# Mutating a nanobody against NlpE

The target was the copper resistance protein NlpE from Pasteurellaceae, or possibly one domain of it. The site lay across several strands and neighbouring loops, mixing aromatic, aliphatic and charged side chains. All structures and effects on binding were predicted by computer, not measured at the bench.

Target sequence: MKKLTLIALATILSACSMLQQKTVSGTYQGTLPCADCEKIEAKLELNNDGTYQYSTIYHKNKEQHPFIEKGTYSWDANKSGVIRLINSDNIAIKVADTYAEFCDASGNTINSKKLNYKLQKVVQ

Starting nanobody: QVQLVESGGGLVQPGGSLRLSCAASGFLFRRHTMNWVRQPPGKGLEWVSDITLIGGDTTYVDSVEGRFTIIRDNDKKMVYLQMTSLKTEDTAVYYCAKDSPFGGPGEFDHEGQGTQVTVSS

In silico complex, binder last:
């Protein structure tokens, strides 16, 4: 008769998921270019639970036009380091340690020598 | 899913009028500048008109200035192109297009299936 040896299997998968979420969480702020206005003041809040708030103020003709969008974000399936703001037209954002960079619809960085698409990470 | 559905095209005589419609869905319509572009027979795409998200400012290609009017309805998520004094050179497939987020002027990331306008005697 063969003796059955029980091997206890430890589940360690949860720690990896939490570390990935914490890497992107934070507040990102800056000024974005605007094709038909003077500038966009932007604030992106990424939360540990996978939710976000995206706040923008469009400056046009000495007036301010605010927008607030809330929703969930997810990692892009094909572009490393890129998230998608599901409820903001699936906008692609490359998230680095100190900034969040808006991308084109394919998730590629917009390589402009004149225009800045980065929001800087701030202390929360 | 982004959808743009054009309608209202047809056959008209020179000097006639048409109103094109574009029904939009699947995106934050009021957050985008909306455009009309056209493709004449055997030619590439030509930009026709836009209407901005802030203030509703309009611009037109020179050849249609004073004859065409772009209109948006944010509540209905509709874009219109009112065309008057139509000419044979206005014959084209007309497309509604949305700008890319943070793209440069004249960059589009989605356009509809188009509606045919034919101006002929």
């Amino acid at each position: 008769m063969k003796k059955l040896t029980l091997i206890a299997l430890a589940t360690i998968l949860s720690a990896c998921s939490m570390l990935q979420q914490k890497t992107v969480s934070g507040t990102y702020q800056g000024t974005l270019p605007c094709a038909d206005c003077e500038k966009i003041e932007a604030k992106l809040e990424l939360n540990n639970d996978g939710t976000y708030q995206y706040s923008t103020i469009y400056h046009k003709n000495k007036e301010q036009h605010p927008f607030i969008e809330k929703g969930t974000y997810s990692w892009d399936a094909n572009k490393s380091g890129v998230i998608r703001l599901i409820n903001s037209d699936n906008i692609a954002i490359k998230v680095a340690d100190t900034y969040a960079e808006f991308c084109d619809a394919s998730g590629n960085t917009i390589n402009s020598k004149k225009l800045n698409y980065k929001l800087q990470k701030v202390v929360q | 899913q982004v959808q743009l559905v054009e309608s209202g095209g047809g056959l008209v005589q020179p000097g006639g009028s048409l109103r094109l419609s574009c029904a939009a869905s699947g995106f934050l319509f009021r957050r985008h500048t909306m455009n009309w572009v056209r493709q004449p027979p055997g030619k590439g795409l030509e930009w026709v008109s836009d209407i901005t998200l802030i203030g509703g400012d309009t611009t037109y290609v020179d050849s249609v200035e004073g004859r065409f009017t772009i209109i948006r309805d944010n509540d209905k998520k509709m874009v219109y192109l009112q065309m008057t004094s139509l000419k044979t050179e206005d014959t084209a497939v007309y497309y509604c297009a949305k700008d890319s987020p943070f793209g440069g002027p004249g960059e589009f990331d989605h356009e509809g299936q188009g509606t045919q306008v034919t101006v002929s005697s």

Residues are numbered sequentially along each chain, not by an antibody scheme. Each variant was made by mutating the incumbent, the best binder so far.

## Variant 1: His32Tyr, Ile54Val, Asp57Ser

This variant had tyrosine in place of His32, valine in place of Ile54 and serine in place of Asp57. His32 had hydrogen-bonded to target Asp89, and Asp57 had formed a salt bridge with target Lys60. Ile54 had nestled among the target's Tyr58, Lys60, His65 and Phe67, with a backbone hydrogen bond to that lysine.

The variant was predicted to bind much worse. It could not be placed reliably on the target, leaving the cause unresolved.

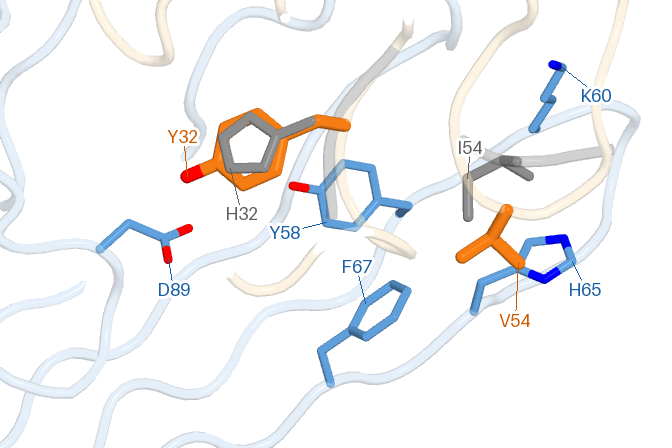
Ile54Val and His32Tyr are overlaid on the earlier pose, with old side chains gray, new ones orange, and target Tyr58, Lys60, His65, Phe67 and Asp89 blue. Each close-up shows one of several predicted models, with close polar atoms joined by dashes; only those that persist from model to model count as bonds in the text.

## Variant 2: Arg31Tyr, Pro101Gly, Pro105Thr

Next came tyrosine in place of Arg31, glycine in place of Pro101 and threonine in place of Pro105. On the target, Arg31 had hydrogen-bonded to Thr56 and Tyr58, leaned on Phe67 and paired with Glu69. Pro101 had touched target Ile91, while Pro105 had no lasting contact.

Together the mutations were predicted to be neutral, and the incumbent stayed. The binder sat differently, with Tyr31 against target Tyr54 and Ile91 and neither Gly101 nor Thr105 engaged. The new packing may have offset the lost polar bonds.

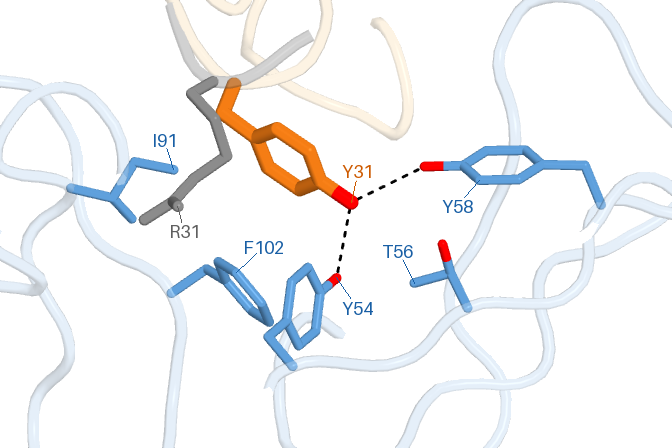
Arg31Tyr appears with target Tyr54, Thr56, Tyr58 and Ile91, the old binder overlaid on the new pose.

## Variant 3: Leu53Tyr, Ile54Val, Pro101Leu

The binder received tyrosine in place of Leu53, valine in place of Ile54 and leucine in place of Pro101. Leu53 and Ile54 had shared the surface around target Tyr58, and Pro101 had met target Ile91.

This was expected to be a much weaker binder. No dependable pose emerged, though reshaping adjacent hydrophobic residues may have spoiled their fit.

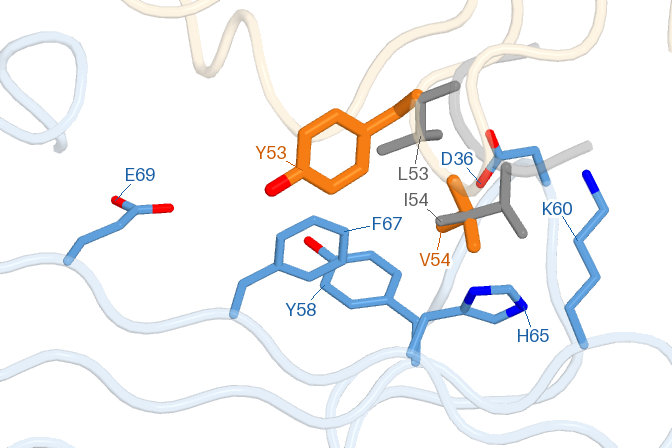
Ile54Val and Leu53Tyr are shown with target Tyr58, Lys60, His65 and Phe67.

## Variant 4: Leu28Val, Thr33Ser, Leu53Trp

This variant carried valine in place of Leu28, serine in place of Thr33 and tryptophan in place of Leu53. Leu28 had rested against target Glu69 and Asp89, with a backbone hydrogen bond to the latter. Thr33 had hydrogen-bonded to target Asp36, and Leu53 had touched target Tyr58.

The combination was predicted to be deleterious. In an altered pose, Val28 touched only target Asp89 and Ser33 had no steady partner. Trp53 lay against target Ile91 and Phe102 and hydrogen-bonded to the backbone of target Cys103, apparently too little to replace the original arrangement.

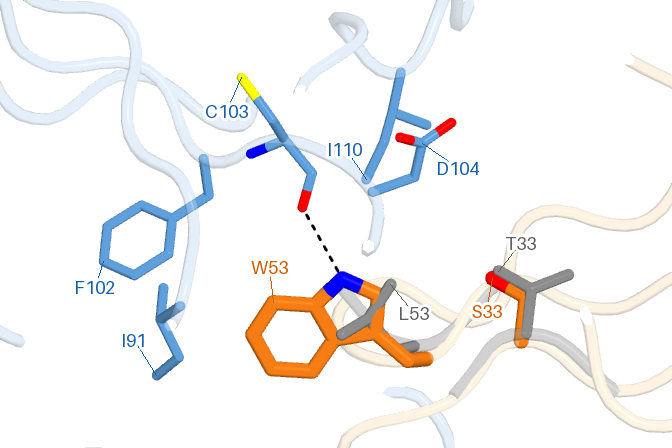
Leu53Trp and Thr33Ser appear with target Ile91, Phe102 and Cys103, the old binder overlaid on the new pose.

## Variant 5: Pro101Arg, Gly104Glu

Arginine went in place of Pro101, which had touched target Ile91, and glutamate in place of Gly104, which had no regular partner.

The variant was predicted to bind better and became the incumbent. Arg101 kept contact with target Ile91 and formed salt bridges with target Glu69 and Asp89, while Glu104 stayed unengaged. A long, positive side chain suits acids beside a hydrophobic residue, so arginine was the likelier contributor, although it was not tested alone.

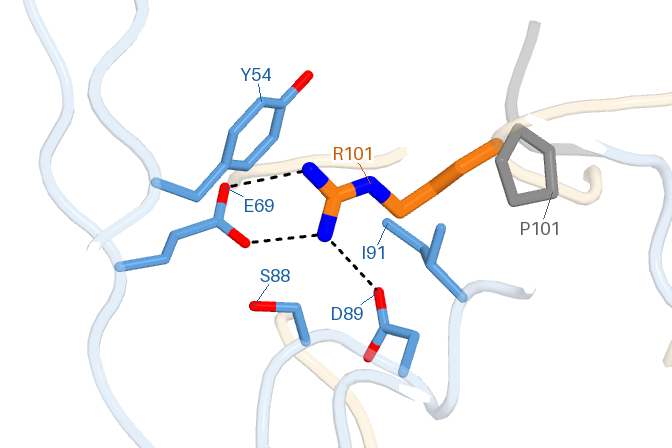
Pro101Arg is shown with target Glu69, Asp89 and Ile91.

## Variant 6: Ile54Asp

The sole mutation was aspartate in place of Ile54, which had sat among target Tyr58, Lys60, His65 and Phe67.

It was predicted to be strongly deleterious. The binder had no credible placement, probably because a carboxylate is costly to strip of water against a largely aromatic surface, even with a lysine nearby.

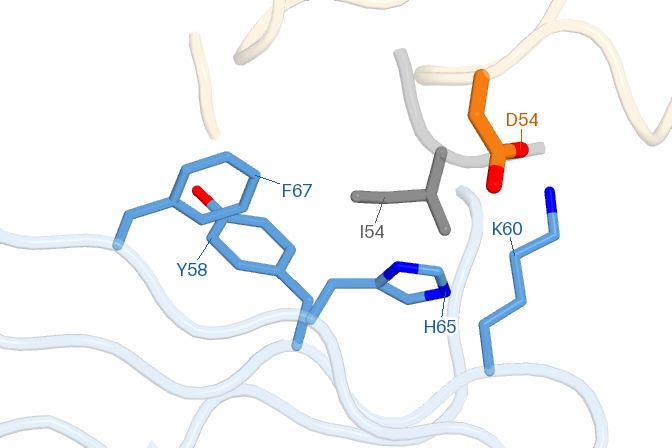
Ile54Asp is shown with target Tyr58, Lys60, His65 and Phe67.

## Variant 7: His32Tyr

Tyrosine in place of His32, a hydrogen-bond partner of target Asp89, was now tried alone.

The result was expected to be a stronger binder and was carried forward. Tyr32 preserved the hydrogen bond and also pressed against that aspartate, suggesting that the larger ring filled the space better.

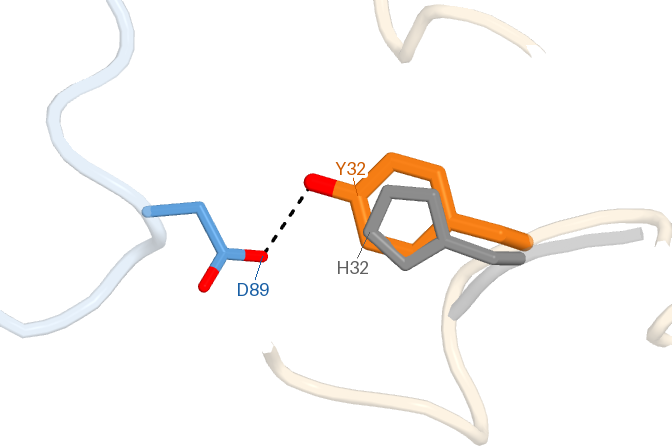
His32Tyr is shown beside target Asp89.

## Variant 8: Ile54Val, Phe102Tyr

Valine in place of Ile54 was combined with tyrosine in place of the binder's Phe102. Ile54 had occupied the aromatic patch around target Tyr58 and Phe67, and the binder's phenylalanine had touched the target's Ile91, Phe102 and Tyr117.

This variant was predicted to bind much worse. Val54 lost contact with target Phe67 and the backbone bond to target Lys60, whereas Tyr102 kept the same neighbours. Those losses, or a hydroxyl in hydrophobic surroundings, could have been responsible.

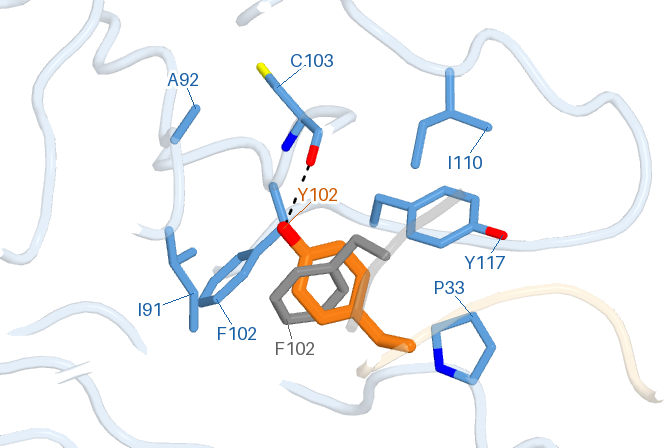
The binder's Phe102Tyr is shown with target Ile91, Phe102 and Tyr117.

## Variant 9: Thr52Ser, Leu53Gly

Serine went in place of Thr52, which had touched target Asp36, and glycine in place of Leu53, which had touched target Tyr58.

The pair was predicted to be deleterious. Ser52 stayed against target Asp36 and hydrogen-bonded to target Lys60, but Gly53 held no contact. Binder Arg31 lost its bond to target Thr56 and settled against target Glu69. Removing the leucine's hydrophobic surface plausibly outweighed the gains.

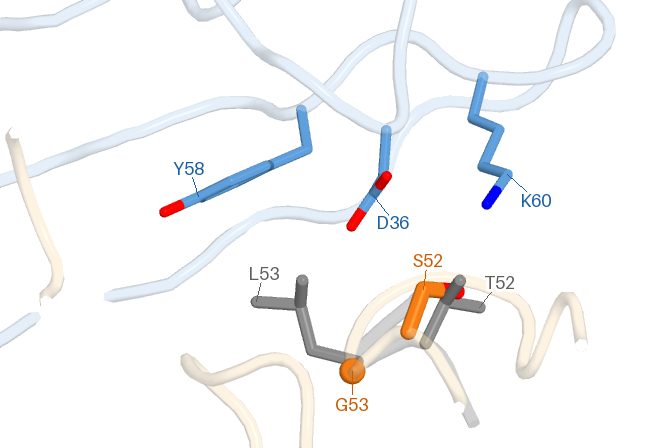
Thr52Ser and Leu53Gly are shown with target Asp36, Tyr58 and Lys60.

## Variant 10: Phe27Lys, Leu53His, Asp57Trp

This variant had lysine in place of Phe27, histidine in place of Leu53 and tryptophan in place of Asp57. The old residues had, respectively, grazed target Asp89, rested on target Tyr58 and paired with target Lys60.

It was expected to be a far weaker binder. Its position was uncertain, but losing a salt bridge while making a hydrophobic contact more polar may have contributed.

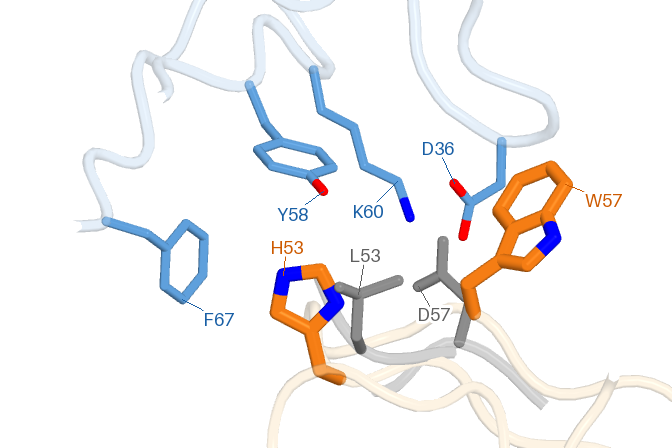
Leu53His and Asp57Trp are overlaid on the earlier pose near target Tyr58 and Lys60.

## Variant 11: Phe27Met, Leu28Lys, Phe102Val

The binder took methionine in place of Phe27, lysine in place of Leu28 and valine in place of Phe102. Phe27 had brushed target Asp89, Leu28 had met target Glu69 and Asp89, and binder Phe102 had covered target Ile91, Phe102 and Tyr117.

These mutations were predicted to be strongly deleterious. No trustworthy pose was found; perhaps valine was too small to replace the aromatic ring, though the other mutations could also have mattered.

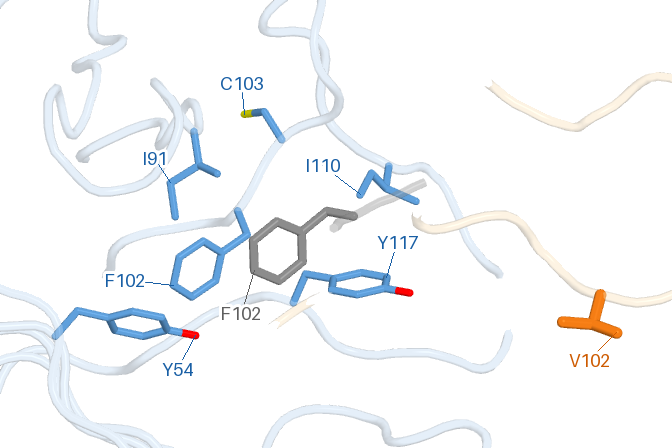
The binder's Phe102Val is overlaid on the earlier pose with target Ile91, Phe102 and Tyr117.

## Variant 12: Arg31Thr, Asp57Lys, Arg101Ala

Here threonine stood in place of Arg31, lysine in place of Asp57 and alanine in place of Arg101. Each old residue had made salt bridges: Arg31 with target Glu69, Asp57 with target Lys60, and Arg101 with target Glu69 and Asp89.

The variant was predicted to bind far worse. It had no reliable placement, probably because the mutations stripped partners from the target's acids and set a positive charge beside its lysine.

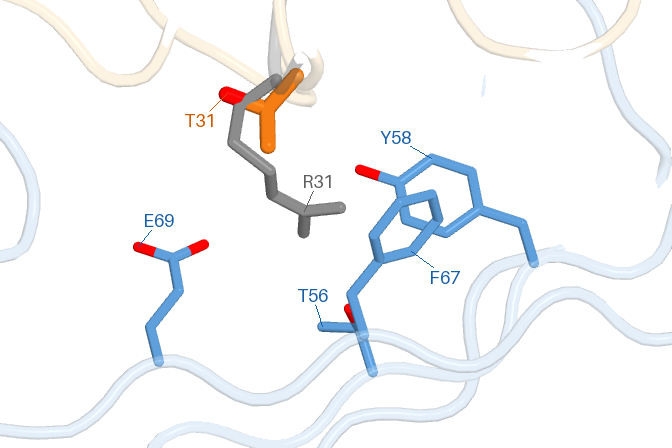
Arg31Thr is overlaid on the earlier pose with target Thr56, Tyr58, Phe67 and Glu69.

## Variant 13: Thr52Ser

The only mutation was serine in place of Thr52, which had leaned on target Asp36.

It was predicted to be neutral and was not kept. Ser52 hydrogen-bonded to that aspartate, and binder Arg31 settled against target Glu69. Binder Ile54 reached target Cys37 but lost its backbone bond to target Lys60, so gains and losses seemingly balanced.

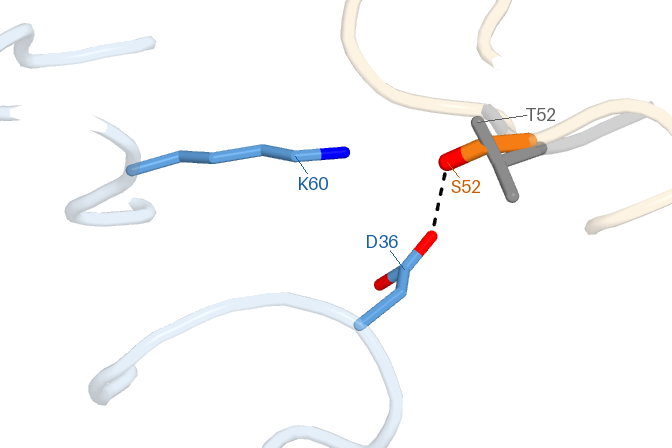
Thr52Ser is shown with target Asp36 and Lys60.

## Variant 14: Thr52Ser, Ile54Val, Gly55Asp

Serine in place of Thr52 was joined by valine in place of Ile54 and aspartate in place of Gly55. Thr52 had touched target Asp36, Ile54 had filled the aromatic patch, and Gly55 had no steady contact.

This variant was expected to be a stronger binder and replaced the incumbent. Ser52 hydrogen-bonded to target Asp36, and Asp55 formed a salt bridge with target Lys60. Val54's backbone bond went to target His65 instead of Lys60, and it left target Phe67, which binder Leu53 now reached. Binder Arg31 again leaned on target Glu69. The added charge pair and repacking may explain why valine was accommodated here, but no single mutation could be credited.

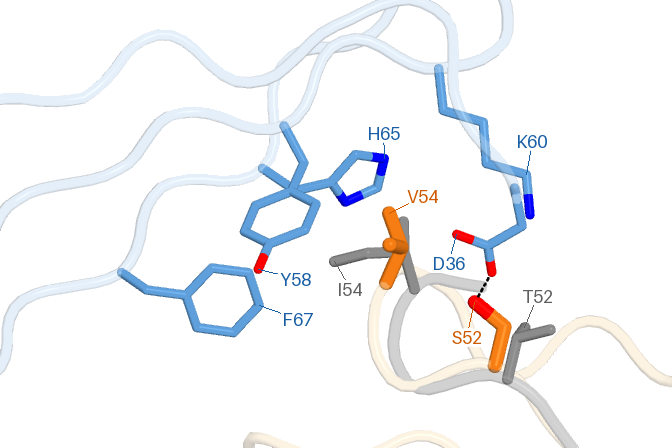
Ile54Val and Thr52Ser are shown with target Asp36, Tyr58, Lys60, His65 and Phe67.

## Variant 15: Leu53Gly

Glycine went in place of Leu53, which by now touched target Tyr58 and Phe67.

The variant was predicted to bind worse and was dropped. Gly53 made no lasting contact, and binder Val54 lost both its contact with target Lys60 and its backbone bond to target His65. Binder Arg31 shifted its packing from target Glu69 to Tyr58. Leucine therefore seemed both to cover the aromatic rings and to steady its loop.

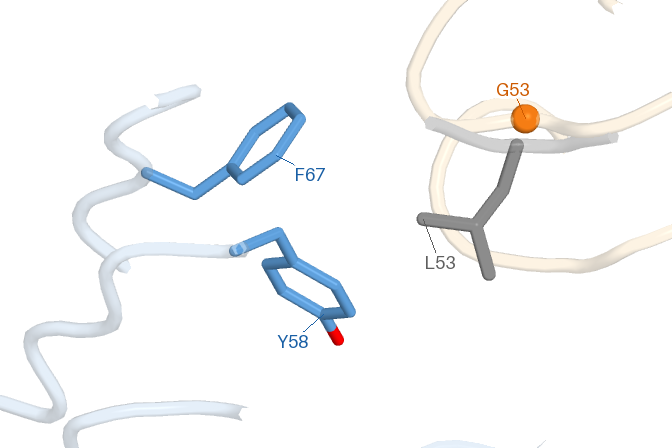
Leu53Gly is shown with target Tyr58 and Phe67.

## The final design and what NlpE favored

Variant 14 was the best overall, carrying Tyr32, Ser52, Val54, Asp55, Arg101 and Glu104. It was predicted to bind much better than the starting nanobody, with a confidently modelled interface.

Final sequence: QVQLVESGGGLVQPGGSLRLSCAASGFLFRRYTMNWVRQPPGKGLEWVSDISLVDGDTTYVDSVEGRFTIIRDNDKKMVYLQMTSLKTEDTAVYYCAKDSRFGEPGEFDHEGQGTQVTVSS

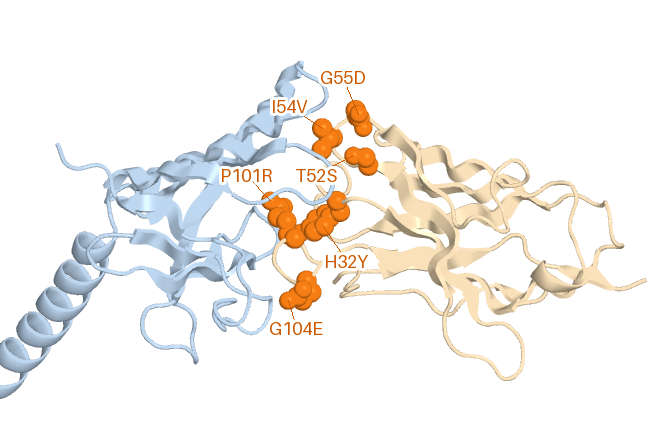
The final complex is shown with the target pale blue, the binder pale orange and side chains that differ from the start as orange spheres.

The predictions favored complementary charges around hydrophobic contacts. Binder arginines at 31 and 101 suited the acidic region of target Glu69 and Asp89, supported by binder Leu28 and Tyr32, while binder aspartates at 55 and 57 suited target Lys60. The target's aromatic patch favored aliphatic side chains at binder positions 53 and 54, although valine at 54 featured in an improvement only alongside Ser52 and Asp55. Phenylalanine at binder position 102 covered target Ile91, Phe102 and Tyr117, and either serine or threonine served at binder position 52.

The clearest things to avoid in the binder were aspartate at 54 and glycine at 53, each predicted to be deleterious alone. Removing its salt bridges or replacing its Phe102 also looked risky, though that evidence came only from combined mutations.